Student: The target is an ankyrin repeat domain-containing protein from Actinomycetes.

Target sequence: MSDDDLRKLRAQAADGDQDAVDQLVELAGERGDFDELRRLADEGSSDAVDVLVELAGERGDKDELRRLAEAGSSDAADVLAELEDSE

Starting nanobody, numbered sequentially along the chain: QVQLVETGGGLVQAGGSLRLSCATSGFTSNLFIAGWYRQAPGKERELVASINNAGTTNYADSVKGRFTISRDNAKNTISLEMNSLKPDDTAVYYCNIRRYSGDDSDNWGQGTQVTVSS

This is the structural model for those sequences.
Amino acid sequence: MSDDDLRKLRAQAADGDQDAVDQLVELAGERGDFDELRRLADEGSSDAVDVLVELAGERGDKDELRRLAEAGSSDAADVLAELEDSE
Amino acid sequence: QVQLVETGGGLVQAGGSLRLSCATSGFTSNLFIAGWYRQAPGKERELVASINNAGTTNYADSVKGRFTISRDNAKNTISLEMNSLKPDDTAVYYCNIRRYSGDDSDNWGQGTQVTVSS
Repeated sequence: MSDDDLRKLRAQAADGDQDAVDQLVELAGERGDFDELRRLADEGSSDAVDVLVELAGERGDKDELRRLAEAGSSDAADVLAELEDSE
Repeated sequence: QVQLVETGGGLVQAGGSLRLSCATSGFTSNLFIAGWYRQAPGKERELVASINNAGTTNYADSVKGRFTISRDNAKNTISLEMNSLKPDDTAVYYCNIRRYSGDDSDNWGQGTQVTVSS
């Protein structure tokens, strides 16, 4: 994807285009771009939260999972509990 | 633009009740922890109660059993029901919202005064 294509996609997402948001989440997930995923989650994307939980779980990133769980992600709480049980 | 507006403060006799309300606007996600804090003159601001998006609550020991925090995401409102009020509860009460990313640690309202007379 070109830089110009990415710029257009972000502009569409900022306008509330859900397909654009979904594509941004997919790209950020493929690239492991936590900064982008966090921004998308704070902008209301539940898919971004799902991807954050998945990636943090795969990496064993308990601090990320704890922040998500403290804010109220039950999936993050479940994944964090699984990681803590396997220690 | 993020805004937090506290209402419901006032003067009440010891043993009485008040309900504080925090109207929130400018947030696009419900993934945050919301809290009520209080600050009496000459003291540091202290957490009174918090509630997250899953409904999980925490309370200061001094208010357990007397105060109830609640959250209505559809109405963008965080509430604190205060029962069995004591003079020691006298303070300015502040609403705070913190998103999980930590970027909004300074989201505070202007505060509402609660005064409990003996």

All structures and binding outcomes here are computed predictions, not measurements.

Does F32Y+Y100L retain, exceed or fall short of the starting design's predicted binding?

Tutor: It far exceeds it and becomes the parent sequence. In the binder's CDR3, Tyr100 lies against target Arg38, Leu52, Arg67 and Leu68 and hydrogen-bonds to Glu64. The smaller Leu100 keeps Arg38 and Leu68, and the binder backbone at 100 and 101 now hydrogen-bonds to target Asp42, perhaps because the loop settles closer. Binder residue 32 only grazes target Ala71 either way, but neither replacement can be credited alone.

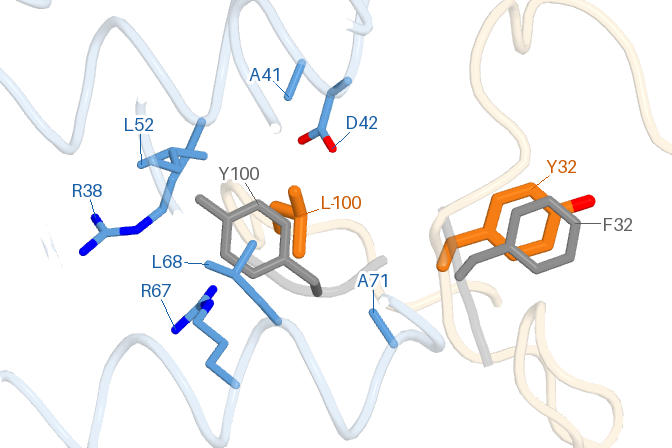
F32Y+Y100L near target Arg38, Asp42, Leu68 and Ala71, with old side chains gray, new ones orange and target residues blue. Throughout, dashed lines are the polar contacts of just the one model drawn; the discussion ignores those that don't recur across predictions.

Student: Which is predicted to bind more tightly, Y32D+R99K or the parent sequence?

Tutor: The parent sequence, so it stays. Binder Arg99 rests against target Asp42 and hydrogen-bonds to its backbone, while Lys99 keeps the contact without the bond. Binder Asp32 still only brushes target Ala71, but brings negative charge toward an acidic protein. Either could outweigh the new hydrogen bonds from binder Asn30 to the target backbone.

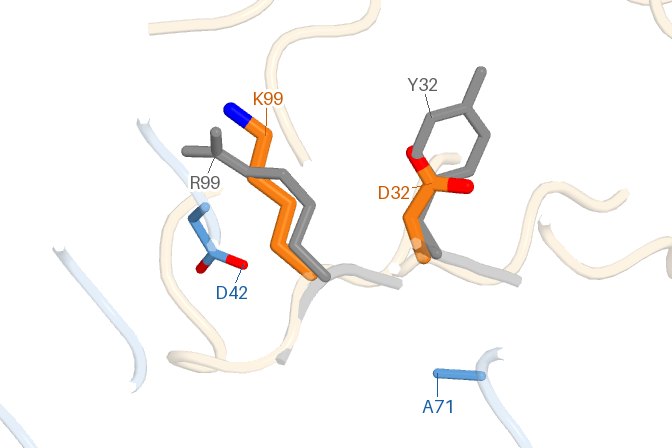
Y32D+R99K with target Asp42 and Ala71.

Student: Is L31Q+N52Q modelled as a better binder, a worse one or equivalent?

Tutor: Far worse, with no reliable placement on the target. In the parent sequence, Leu31 nestles against target Val49, Ala71, Gly72 and Ser73, and binder Asn52 hydrogen-bonds to the backbone of target Glu70. Glutamine makes the first polar and the second longer, which might spoil either fit.

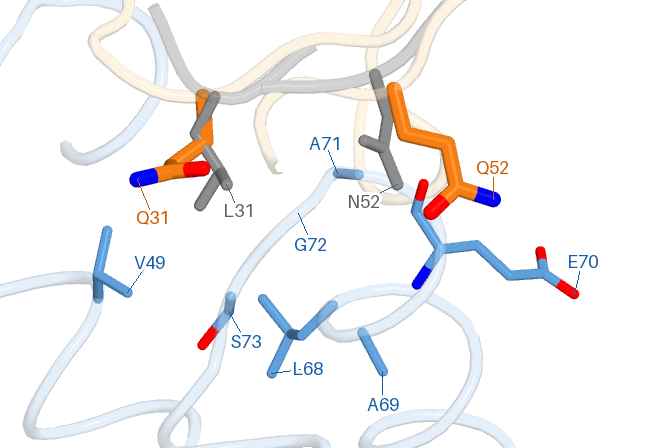
L31Q+N52Q laid onto the parent pose, near target Val49 and Glu70 through Ser73.

Student: Is S101Y deleterious to predicted binding?

Tutor: Yes, severely. Binder Ser101 hydrogen-bonds to target Asp42 through both its backbone and its hydroxyl. Tyrosine loses both bonds, although it reaches target Ala41, Leu52, Glu64 and Leu68, and binder Arg99 gains a salt bridge to Asp42. Binder Leu31 also loses target Gly72 and Ser73. The bulky ring seems to gain its contacts by disturbing more valuable ones.

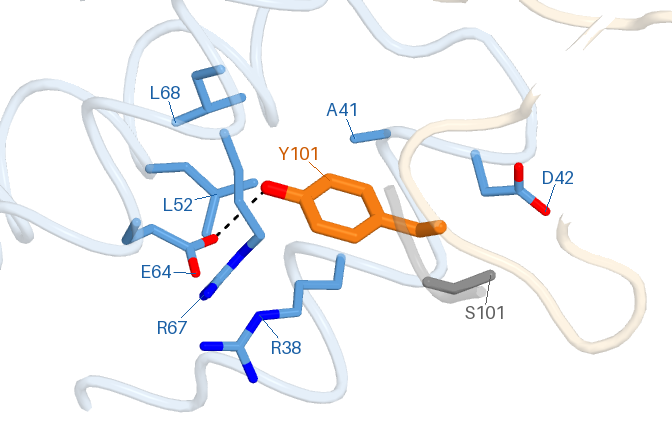
S101Y among target Arg38, Asp42, Leu52, Glu64 and Leu68.

Student: Does I33S match, exceed or fall short of the parent sequence in computed binding?

Tutor: It exceeds it and is carried forward. Ile33, in the binder's CDR1, presses against target Glu70, which serine scarcely reaches. In exchange, binder Tyr32 and Asn52 gain hydrogen bonds to the backbone of target Ala71 and Ala69 respectively, and binder Leu100 meets target Arg67. A side chain smaller than isoleucine may let this target helix sit more comfortably.

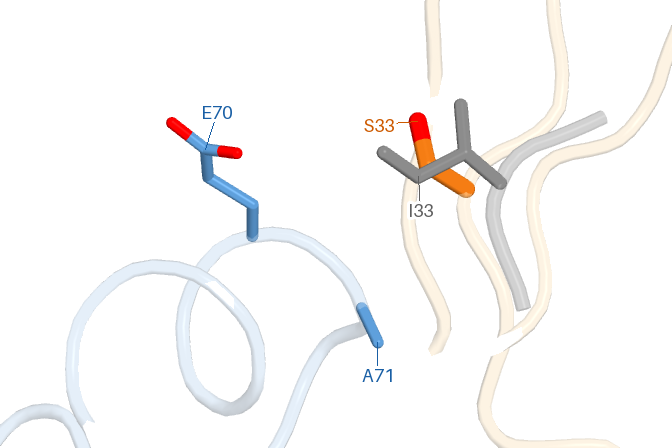
I33S beside target Glu70 and Ala71.

Student: Between S29D and the parent sequence, which has the tighter predicted binding?

Tutor: The parent sequence, by a wide margin. Binder Ser29 touches target Asp42, whereas Asp29 finds no lasting partner, and the hydrogen bonds just gained disappear. A larger, negative side chain probably sits poorly near the target's acidic Asp42 and Glu43.

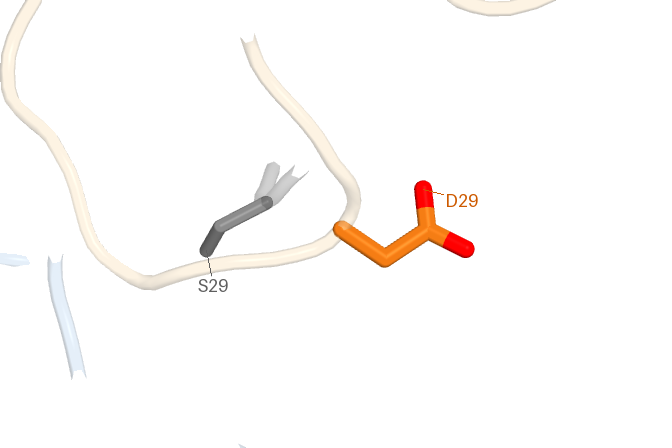
S29D, with the old binder laid onto the new pose and no target residue close enough to draw.

Student: How do the predictions rate A54V+L100F: better, worse or equivalent?

Tutor: Much worse. Binder Phe100 reaches target Ala41, Val49 and Ala71, but the nanobody shifts and its Leu31 loses Val49. In CDR2, Val54 gives up alanine's contact with target Gly72. The ring may compete with Leu31 for space, though the valine could also be responsible.

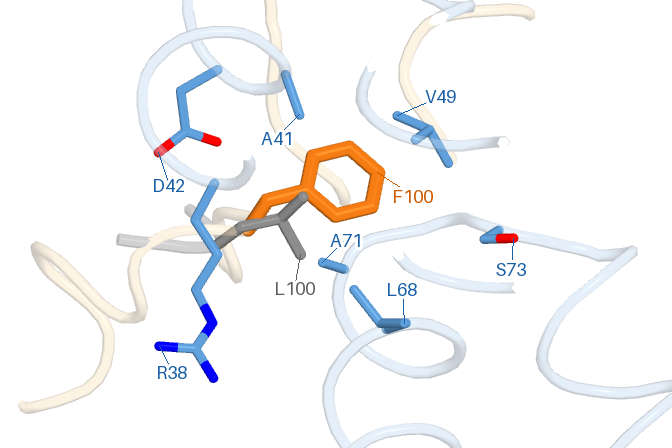
L100F among target Arg38, Ala41, Val49, Leu68 and Ala71.

Student: Is L31K+Y32T expected to harm binding?

Tutor: Yes, greatly, and no trustworthy bound arrangement emerges. Lysine puts a charge where binder Leu31 covers the target's nonpolar Val49 and Ala71. Threonine might also disturb the backbone hydrogen bond between binder residue 32 and target Ala71. Both ideas rest on the parent structure alone.

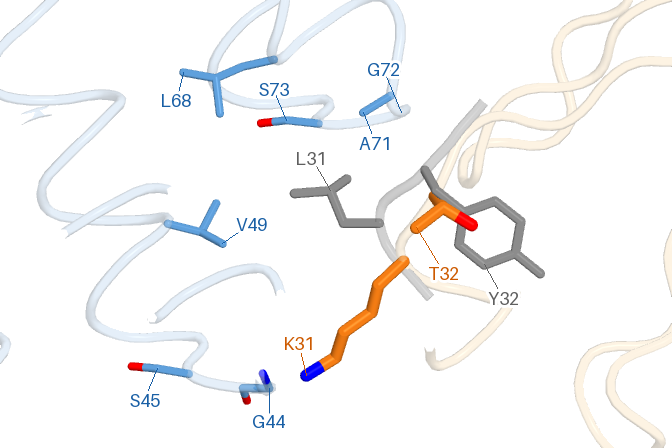
L31K+Y32T laid onto the parent pose, near target Val49, Ala71 and Gly72.

Student: Does A54V+L100K keep, surpass or fall below the parent sequence's modelled binding?

Tutor: It falls far below, and its position on the target is uncertain. Binder Leu100 lies against target Leu68, Arg38 and Arg67, where lysine would plausibly meet repulsion. Binder Val54 may also crowd target Gly72, and the two effects cannot be separated.

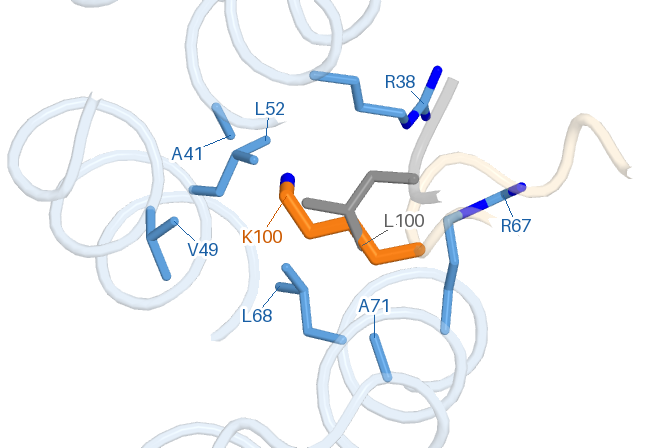
L100K laid onto the parent pose, near target Arg38, Arg67 and Leu68.

Student: Compare S29V+Y32F with the parent sequence: which is predicted to hold on more tightly?

Tutor: The parent sequence, by far. Binder Val29 still touches target Asp42, but Phe32 lacks Tyr32's backbone hydrogen bond to target Ala71. Binder Thr28 and Asn52 lose bonds to the target backbone too. Each replacement removes a hydroxyl, yet neither hydroxyl bonds to the target, so the cost may come through loop positioning.

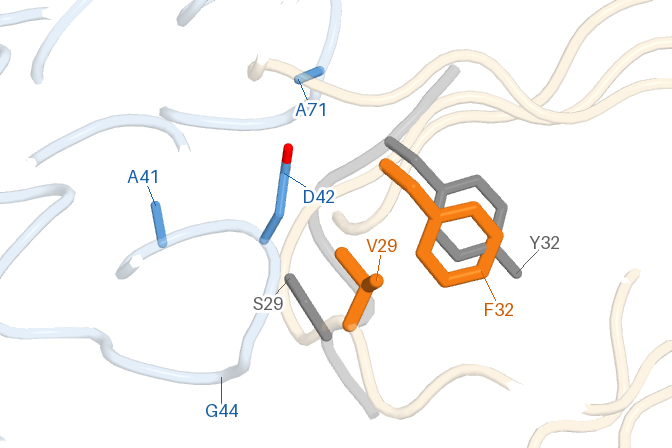
S29V+Y32F with target Asp42, Gly44 and Ala71.

Student: Is A54L a better, worse or equivalent binder in the predictions?

Tutor: A worse binder. Leucine keeps binder Ala54's contact with target Gly72 and adds Ser74, so the contacts do not explain the result. A large hydrophobic side chain may simply suit this polar loop poorly.

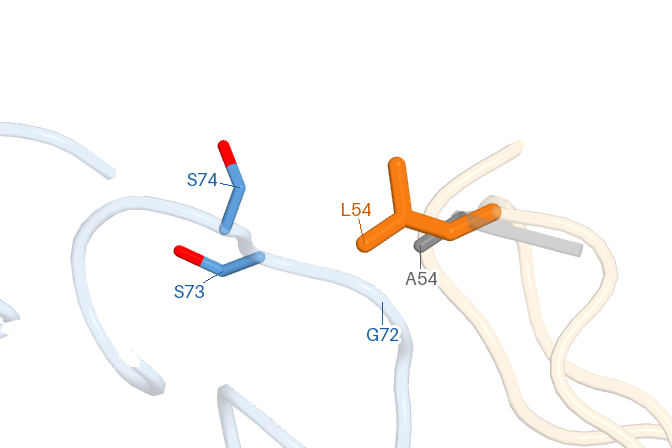
A54L beside target Gly72, Ser73 and Ser74.

Student: Is S29D+L31V deleterious to modelled binding?

Tutor: Yes, strongly, and the variant cannot be placed with confidence. Binder Asp29, replacing the serine beside target Asp42, is already costly alone. Val31 may be too short to cover leucine's patch around target Val49, but its own effect is unknown.

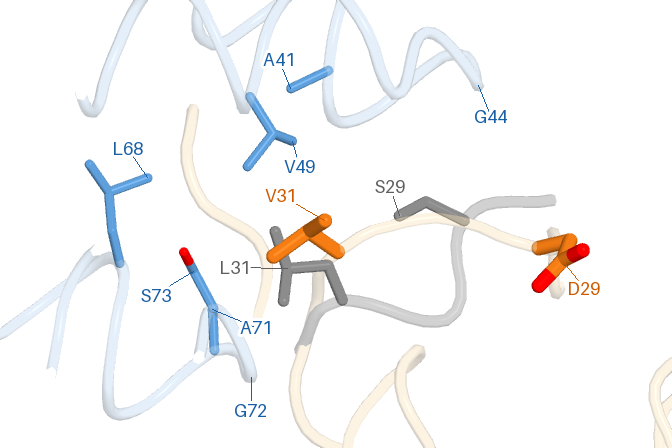
S29D+L31V near target Gly44, Val49, Ala71 and Ser73.

Student: Does S33T+N53Y retain, exceed or fall short of the parent sequence's expected binding?

Tutor: It falls far short. Binder Thr33 gains a hydrogen bond to the backbone of target Glu70, and Tyr53 preserves asparagine's backbone bond to target Ala71. However, the contacts that arrive with I33S, at binder Tyr32, Asn52 and Leu100, are lost. Either replacement might alter how the loops sit.

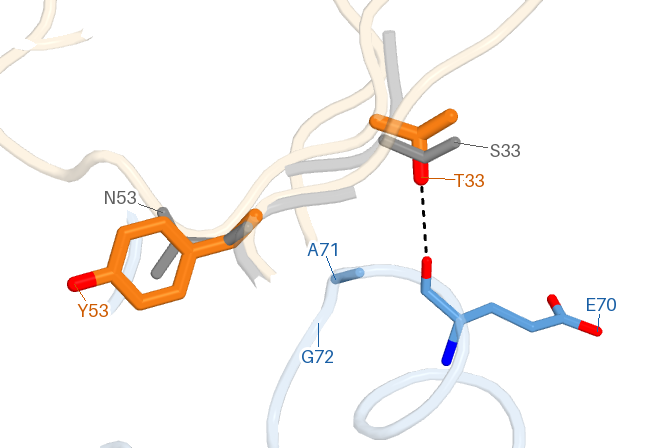
S33T+N53Y with target Glu70, Ala71 and Gly72.

Student: Which is computed to bind more tightly, S33P+N53K or the parent sequence?

Tutor: The parent sequence, by a long way, and the variant has no dependable binding mode. Proline restricts the binder's backbone and removes an amide hydrogen, while lysine changes a residue whose backbone bonds to target Ala71. Distortion is plausible, but the cause is unresolved.

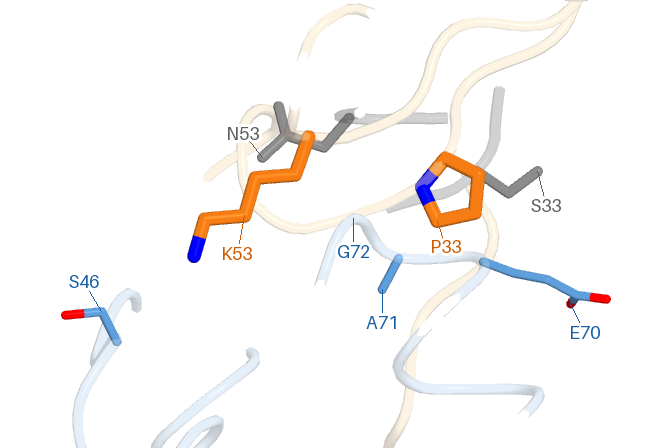
S33P+N53K laid onto the parent pose, near target Glu70, Ala71 and Gly72.

Student: Evaluate L31F+L100Y: is predicted binding better, worse or equivalent?

Tutor: Far worse. Binder Phe31 loses leucine's hold on the target, while Tyr100 spreads onto target Val49 and Ala71. The nanobody moves, and its Thr28, Ser29 and Tyr32 lose contacts. The resemblance to the Phe100 variant suggests that rings fit this patch less well than leucines.

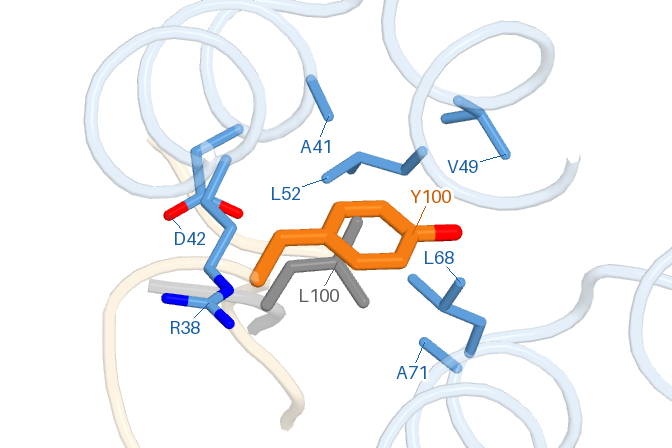
L100Y among target Arg38, Asp42, Val49, Leu68 and Ala71.

Student: Is T28K+S33V predicted to be deleterious?

Tutor: No, it is advantageous, and both replacements are kept. Binder Thr28 hydrogen-bonds to the backbone of target Glu43, whereas Lys28 lies along that glutamate and forms a salt bridge. Binder Val33, like serine, only skims target Glu70 and Ala71. Binder Tyr32, Asn52 and Arg99 each lose a bond to the target backbone, so those bonds appear dispensable. The charge pair is a likely benefit, though no variant isolates it.

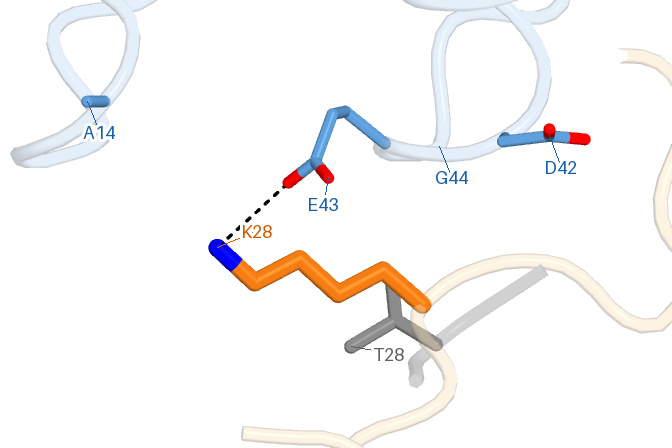
T28K near target Asp42, Glu43 and Gly44.

Student: Which design is best overall?

Tutor: The one carrying T28K+F32Y+I33V+Y100L. It is predicted to bind far better than the start, with a confidently modelled interface.

Its sequence: QVQLVETGGGLVQAGGSLRLSCATSGFKSNLYVAGWYRQAPGKERELVASINNAGTTNYADSVKGRFTISRDNAKNTISLEMNSLKPDDTAVYYCNIRRLSGDDSDNWGQGTQVTVSS

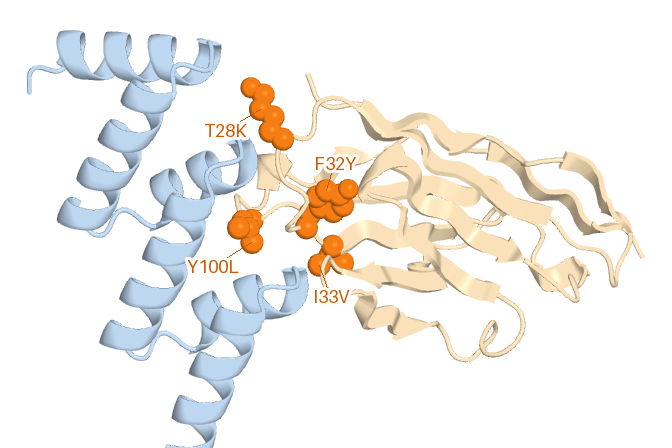
The whole final complex, with the target pale blue, the binder pale orange and side chains that differ from the start as orange spheres.

Student: What does this target want from a binder?

Tutor: The predictions favor leucine at binder positions 31 and 100, the first covering target Val49 and Ala71 through Ser73, the second against target Arg38 and Leu68. Target Asp42 is the polar anchor, held by the binder's Ser101 and Leu100 backbone and flanked by its Ser29 and Arg99. Next door, target Glu43 offers a charge partner for binder Lys28.

Along target Glu70 to Gly72, the favored binder keeps Asn52 and Asn53 for hydrogen bonds to the backbone, a small Ala54, and something smaller than isoleucine at 33.

Single replacements argue against an acid at binder position 29, a large ring at 101 and leucine at 54. Paired replacements argue, less directly, against charged or aromatic residues at 31 and 100. Extra contact from a bigger side chain is no guarantee of better predicted binding, especially when its neighbors lose their hold.